A nanobody against a DUF1804 family protein from Pseudomonas aeruginosa

The target sequence: MAHPKETRDALRRAYVLDRQSLEVAAAMFGVSGTARRWKQQAEAEGDDWDKAQSAQLLAGGGLEDVARQVLAGLVTQFQATMEAIQVDVDIKSPP

The starting nanobody: QVQLQESGGGLVQPGGSLRLSCAASGTIISEYVVGWYRQAPGKERELVASIGDGDITYYAESVEGRFTISRDNVKNTLYLQMNSLKPEDTAMYYCRDMYKDSWGQGTQVTVSS

Predicted starting complex, target first:
Amino acid sequence: MAHPKETRDALRRAYVLDRQSLEVAAAMFGVSGTARRWKQQAEAEGDDWDKAQSAQLLAGGGLEDVARQVLAGLVTQFQATMEAIQVDVDIKSPP
Amino acid sequence: QVQLQESGGGLVQPGGSLRLSCAASGTIISEYVVGWYRQAPGKERELVASIGDGDITYYAESVEGRFTISRDNVKNTLYLQMNSLKPEDTAMYYCRDMYKDSWGQGTQVTVSS
């Protein structure tokens, strides 16, 4: 791909939303030599990817991940019960 | 425009195997970063496996050693071979073009005795 902005946006999503290490994500997109510079440039422009990752953790999907160990027992028990009931109906709503 | 269509899901017993397929159009699978995600009921979607530049692969720790991602350039198709399946692998599985940020419709995998 010849679009650096599109590659930078994809890298940002992998780091911020998927919480891949920068090294792994950069290797996947073929930008190991430039990824740190892009992250530093974004920070200088007011888009700190570390802060964005932390904000995602707190805002919803990340909250579920943080609570995973605490809630795993409750969610596992609830899901076992719900799977017994819900096979007939798709009742899960996305957040 | 990218279109992705998953198939190969189903009901399987613990310890069983399934192979998921993702047929792509409007993109060339071999030239993009592509991956498989899954979403279990009540959980956030998670990256399961991806394949990128130079066939570099990534696997989530929960599936390492059991799942294998691959792609077929002739068929323009992404695969996920899932072995030694566990009830925890029960989820809707999605194919994603991680570069263009496009998603398939999903295929259900259910692992139950």

The site is mostly helical. On the target, Glu6, Arg13 and Asp18 supply charges, Gln20 is polar, and Val24, Ala27, Met28 and Phe29 offer hydrophobic surface. Numbering is sequential along each chain and follows no antibody scheme.

Every structure and binding outcome here is computed, not measured. Each step changes the parent, the best binder so far, and is judged against it.

We begin in CDR1, where binder Val33 rests against target Met28 and Phe29. In your opinion, does V33F push affinity up or down?

Prediction: Far down, and the variant has no reliable placement on the target. A phenyl ring is probably too large for the space valine fills.

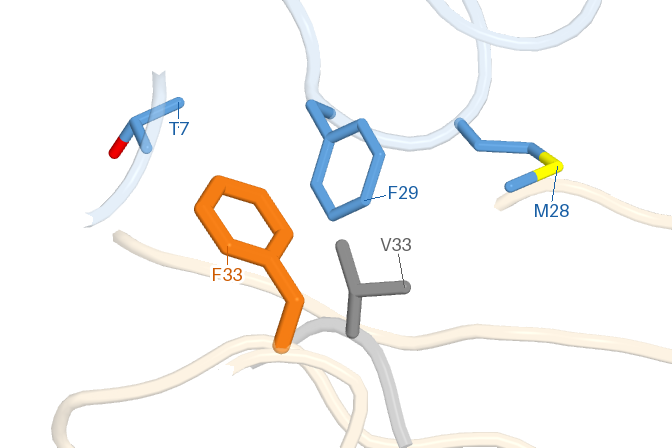
V33F with target Thr7, Met28 and Phe29, showing the old side chain in gray, the new in orange and the target's residues in blue. Each close-up shows one of several predicted models, with close polar atoms joined by dashes; only those that persist from model to model count as bonds in the text.

Binder Tyr32 has no lasting contact with the target, while Arg96 forms a salt bridge with target Asp18, close to the like charge of target Arg13. What verdict would you give Y32L+R96N?

Prediction: Unfavourable; binding falls steeply, and no convincing complex emerges. The removal of the salt bridge is a natural suspect, but the two changes cannot be separated.

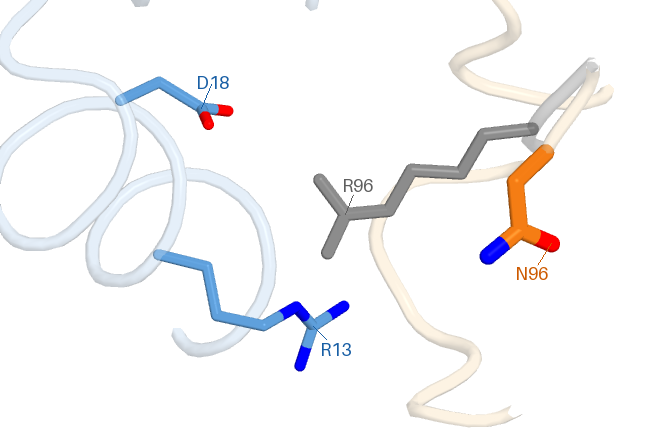
R96N, overlaid on the parent's pose, with target Arg13 and Asp18.

Now binder Arg96 alone changes, from its place beside target Asp18 and Arg13. Will the target be bound less tightly after R96Y?

Prediction: Yes, less tightly, and the binding geometry becomes uncertain. The attraction to Asp18 seems to outweigh any repulsion from Arg13.

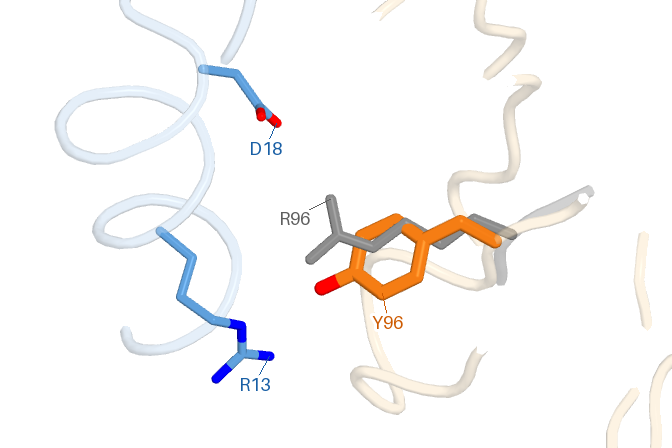
R96Y with target Arg13 and Asp18.

In CDR2, binder Tyr58 leans on target Val24. Would the Y58R variant be preferred over the parent?

Prediction: No, the parent binds far better. The variant finds no dependable fit, perhaps because a flexible, charged chain is a poor substitute for a ring against hydrophobic surface.

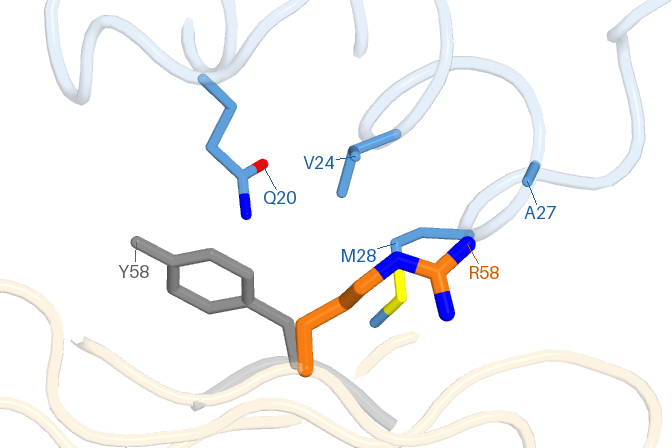
Y58R, overlaid on the parent's pose, with target Gln20, Val24, Ala27 and Met28.

Stay with binder Tyr58 and its contact with target Val24. Would you expect Y58H to loosen the binder's hold?

Prediction: No, the hold is about the same, and the parent stays. His58 still meets Val24, suggesting that a smaller aromatic ring can do this job.

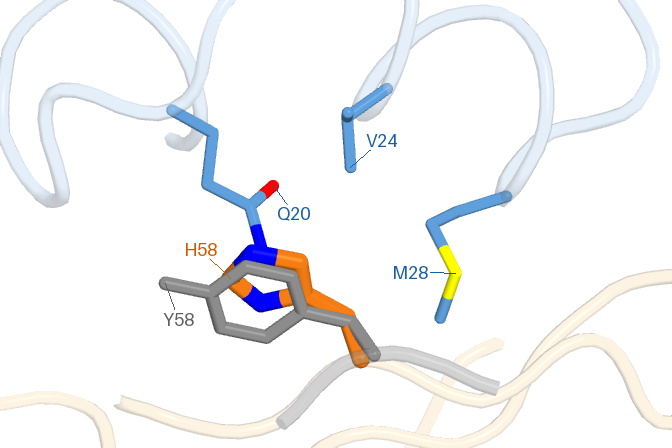
Y58H with target Gln20, Val24 and Met28.

In CDR3, binder Tyr99 lies against target Glu6, Thr7 and Phe29, and its backbone hydrogen-bonds to target Arg13. Which way do you think Y99I moves affinity?

Prediction: Up, by a large margin, and this becomes the parent. Ile99 gives up Thr7 but keeps the other contacts, while binder Met98 now settles against target Phe29. The smaller hydrophobic side chain may let the loop seat more snugly.

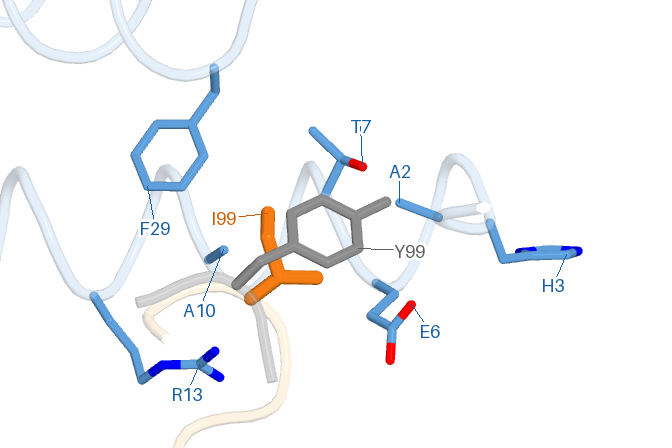
Y99I with target Ala2, His3, Glu6, Thr7, Ala10, Arg13 and Phe29.

Binder Thr57 only grazes target Met28. Binder Met98 touches target Phe29 and bonds through its backbone to target Arg13. How would you judge T57V+M98I?

Prediction: Unfavourable; binding drops sharply, with no trustworthy placement. Isoleucine branches near the backbone and may fit badly where methionine can bend, though either change could be responsible.

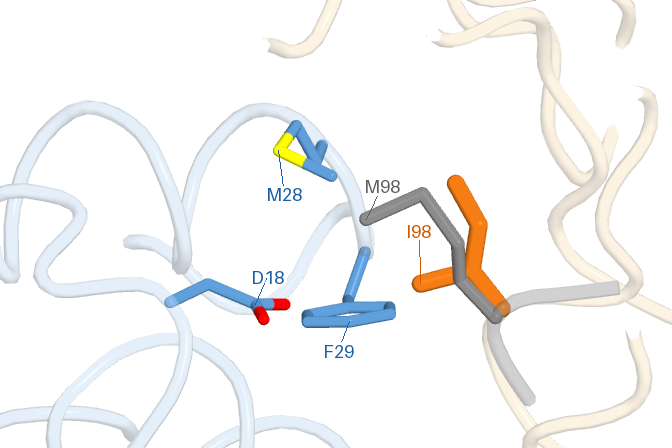
M98I with target Asp18, Met28 and Phe29.

Take binder Met98 by itself, with its links to target Phe29 and Arg13. Will the target be held less tightly after M98Y?

Prediction: Yes, far less tightly, and the complex is poorly defined. A broad, rigid ring probably cannot follow the path of a slender methionine.

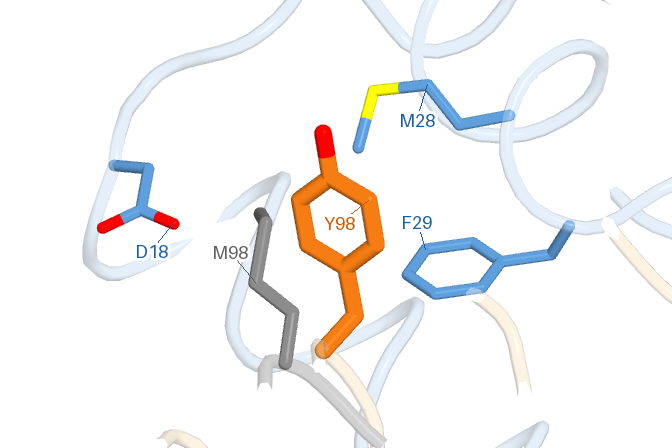
M98Y with target Asp18, Met28 and Phe29.

Binder Ser50 brushes target Gln20 and Met28, while binder Ile99 sits against target Glu6 and Phe29 and bonds through its backbone to Arg13. Would you prefer S50Y+I99D to the parent?

Prediction: No, the parent binds far better, and the variant has no clear docking position. Aspartate would bring negative charge near target Glu6, and tyrosine could crowd position 50; either might account for the loss.

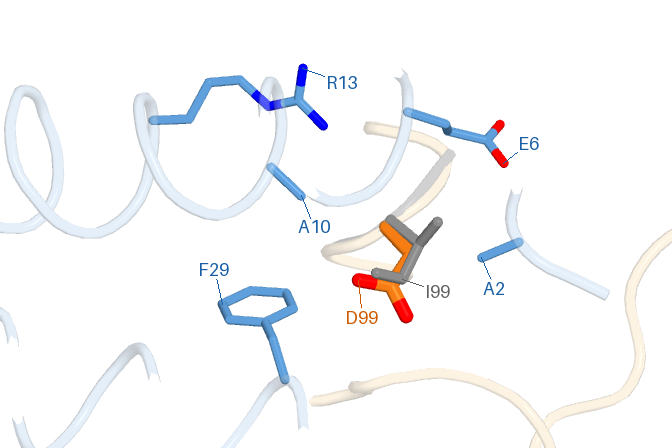
I99D, overlaid on the parent's pose, with target Ala2, Glu6, Ala10, Arg13 and Phe29.

In this parent, binder Tyr58 lightly touches target Gln20, Val24 and Met28, and binder Arg96 still pairs with target Asp18 near Arg13. Would you expect Y58R+R96Y to loosen the hold?

Prediction: Yes, greatly. Arg58 meets target Gln20 and binder Ile56 gains target Met28, but Tyr96 merely skims Arg13. The salt bridge to Asp18 disappears, as does the one from binder Asp101 to Arg13. Each change was unfavourable alone, so both probably contribute.

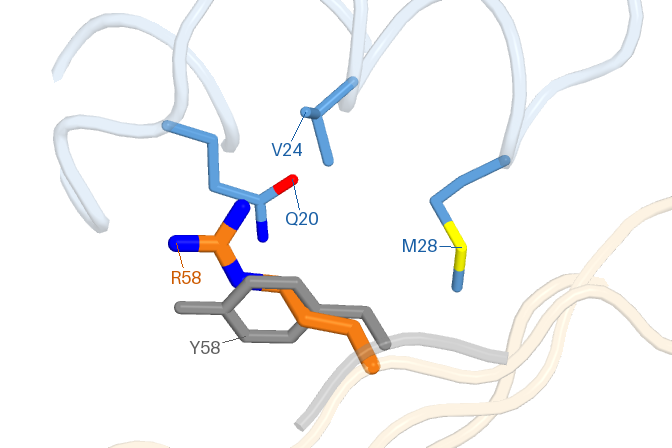
Y58R with target Gln20, Val24 and Met28.

Binder Asp53 touches target Gly30 and shares a backbone-to-backbone hydrogen bond with target Met28. Binder Ile99 still engages target Glu6, Phe29 and Arg13. What is your view: does D53H+I99Y send affinity up or down?

Prediction: Down. His53 preserves the aspartate's contacts, and Tyr99 adds target Ala2 and a hydrogen bond to Thr7, but binder Met98 loses target Phe29. This mirrors the Y99I step and points tentatively to the tyrosine, whose extra contacts may come at its neighbour's expense.

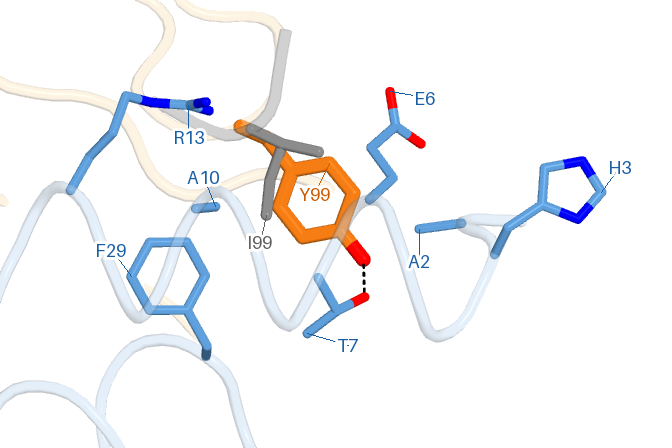
I99Y with target Ala2, His3, Glu6, Thr7, Ala10, Arg13 and Phe29.

Return to binder Val33, nestled against target Met28 and Phe29. What is your verdict on V33P?

Prediction: Unfavourable; binding goes far down, with no reliable bound arrangement. Proline is close to valine in size, but it restricts the backbone and lacks an amide hydrogen, so it may distort the local structure.

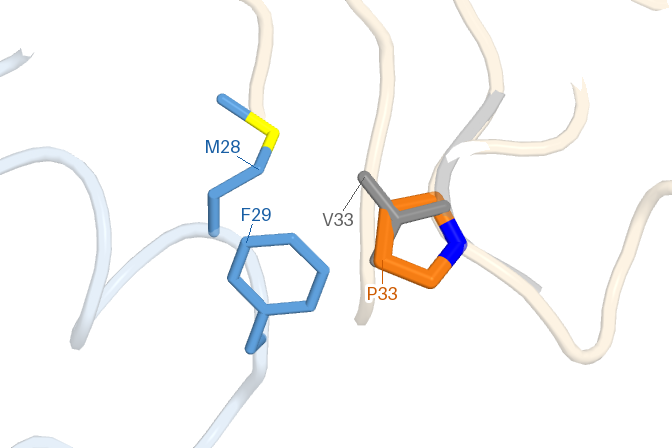
V33P, overlaid on the parent's pose, with target Met28 and Phe29.

In CDR2, binder Ile56 rests on target Ala27. Will the target be bound less tightly after I56R?

Prediction: No, more tightly, and the change is carried forward. Arg56 touches both Ala27 and target Met28. Its long chain may lie along the helix while the charged tip stays in water.

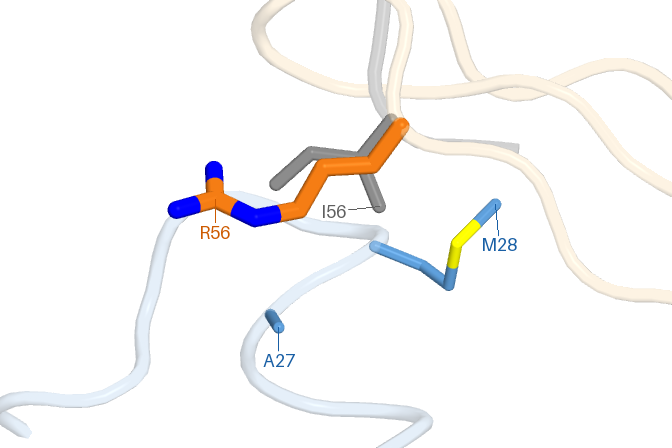
I56R with target Ala27 and Met28.

Binder Asp53 still touches target Gly30 and bonds to the backbone of target Met28. Would D53H alone be preferred over the parent?

Prediction: No; neither binds clearly better, so the parent stays. His53 makes the same contacts, probably because a bond between backbones depends little on the side chain.

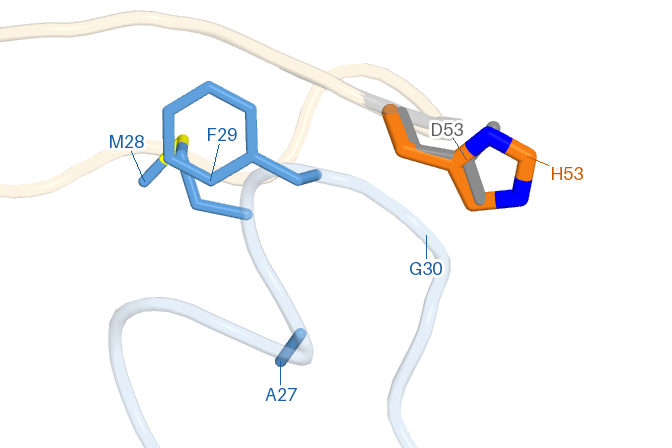
D53H with target Ala27, Met28, Phe29 and Gly30.

Consider a polar but uncharged replacement for binder Arg96, the partner of target Asp18 and neighbour of target Arg13. Would you expect R96Q to loosen the hold?

Prediction: Yes, it loosens. Gln96 has no persistent target contact, although binder Ile99 picks up target Thr7. Together with the asparagine and tyrosine variants, this suggests that the positive charge matters.

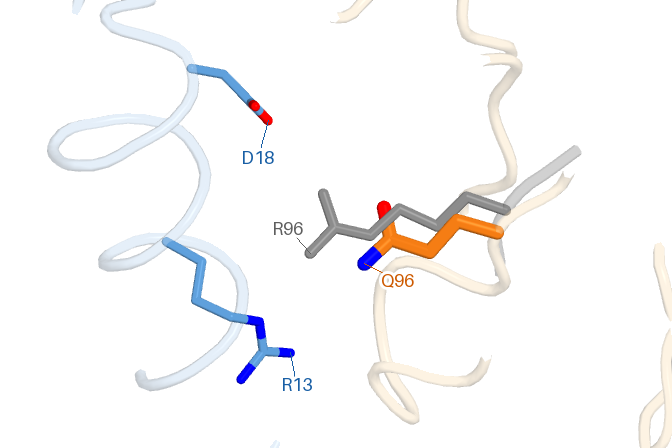
R96Q with target Arg13 and Asp18.

Binder Asp53 engages target Met28 and Gly30, while binder Met98 lies on target Phe29 with its backbone bonded to target Arg13. Would you say D53H+M98R raises or lowers affinity?

Prediction: It raises it, and both changes enter the parent. The old contacts survive, and Arg98 adds a salt bridge to target Asp18 and a hydrogen bond to target Gln20. Binder Ser50 also closes against Met28. Since D53H alone was neutral in the same parent, the gain probably comes from arginine. Unlike isoleucine or tyrosine, it has methionine's slender, flexible stem, and it carries a charge at the end.

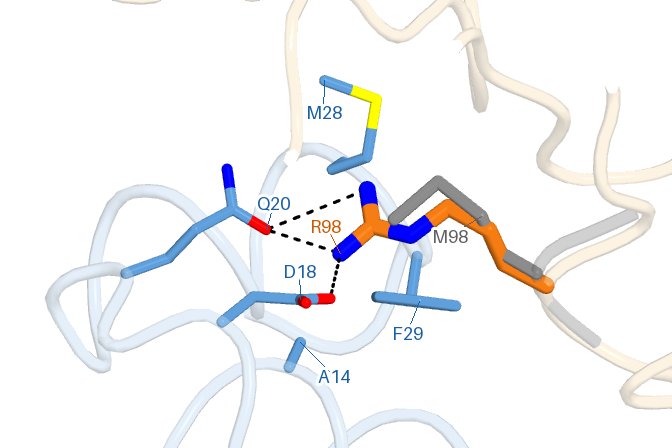
M98R with target Ala14, Asp18, Gln20, Met28 and Phe29.

Binder Tyr58 makes glancing contact with target Gln20, Val24 and Met28. What verdict does Y58N deserve?

Prediction: Unfavourable; binding falls a long way, and no credible fit remains. Such light contacts do not explain so large a loss. Because histidine is tolerated while arginine and asparagine are not, the ring itself appears to matter.

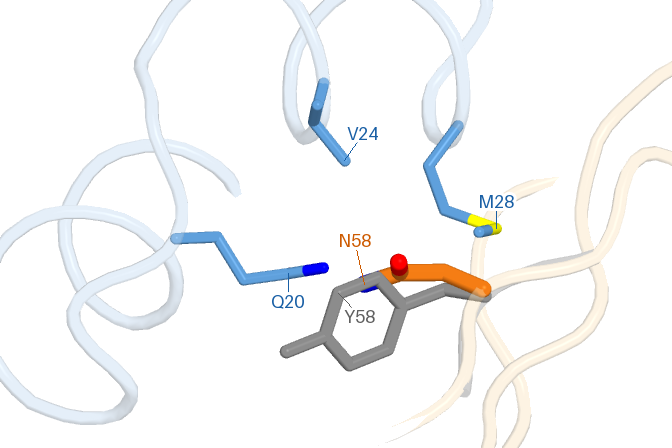
Y58N, overlaid on the parent's pose, with target Gln20, Val24 and Met28.

Binder Arg56 now rests on target Ala27 alone. Will the target be held less tightly after R56N?

Prediction: No, about equally tightly, and the parent is kept. Asn56 hydrogen-bonds to the backbone of Ala27, so this position seems to accept polar residues that engage the helix in different ways.

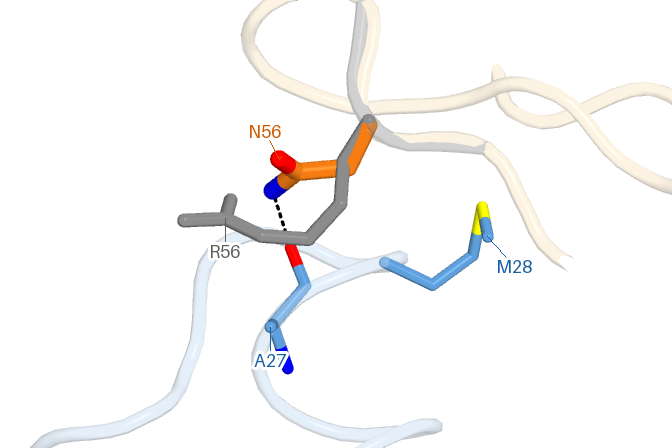
R56N, with the parent overlaid on the variant's pose, beside target Ala27 and Met28.

The best design carries D53H+I56R+M98R+Y99I. Its interface is confidently modelled, and it is predicted to bind far better than the starting nanobody.

Its sequence: QVQLQESGGGLVQPGGSLRLSCAASGTIISEYVVGWYRQAPGKERELVASIGHGDRTYYAESVEGRFTISRDNVKNTLYLQMNSLKPEDTAMYYCRDRIKDSWGQGTQVTVSS

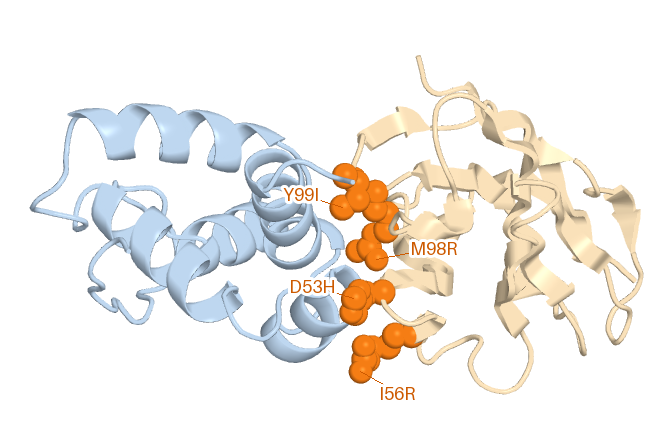
The whole final complex, with the target in pale blue, the binder in pale orange and the side chains that differ from the start as orange spheres.

So what does this target want from a binder? The predictions favour a CDR3 that complements its charges. Binder Arg96 and Arg98 pair with target Asp18, which also accepts a hydrogen bond from the binder's framework Tyr37. Binder Lys100 pairs with target Glu6, and binder Asp101 with target Arg13. The binder's backbone at 98 and 99 also holds Arg13, while the flexible stem of Arg98 and a compact, hydrophobic Ile99 cover target Phe29.

Along the target's hydrophobic stretch, they favour valine at binder position 33 and an aromatic ring at 58. There is more freedom at 56, where arginine or asparagine serves, and at 53, where aspartate and histidine keep the same backbone bond.

They argue against phenylalanine or proline at binder position 33, removing the ring at 58 or the charge at 96, and tyrosine at 98 or 99. Isoleucine at 98, aspartate at 99 and tyrosine at 50 are also suspect, though each appears only alongside another change.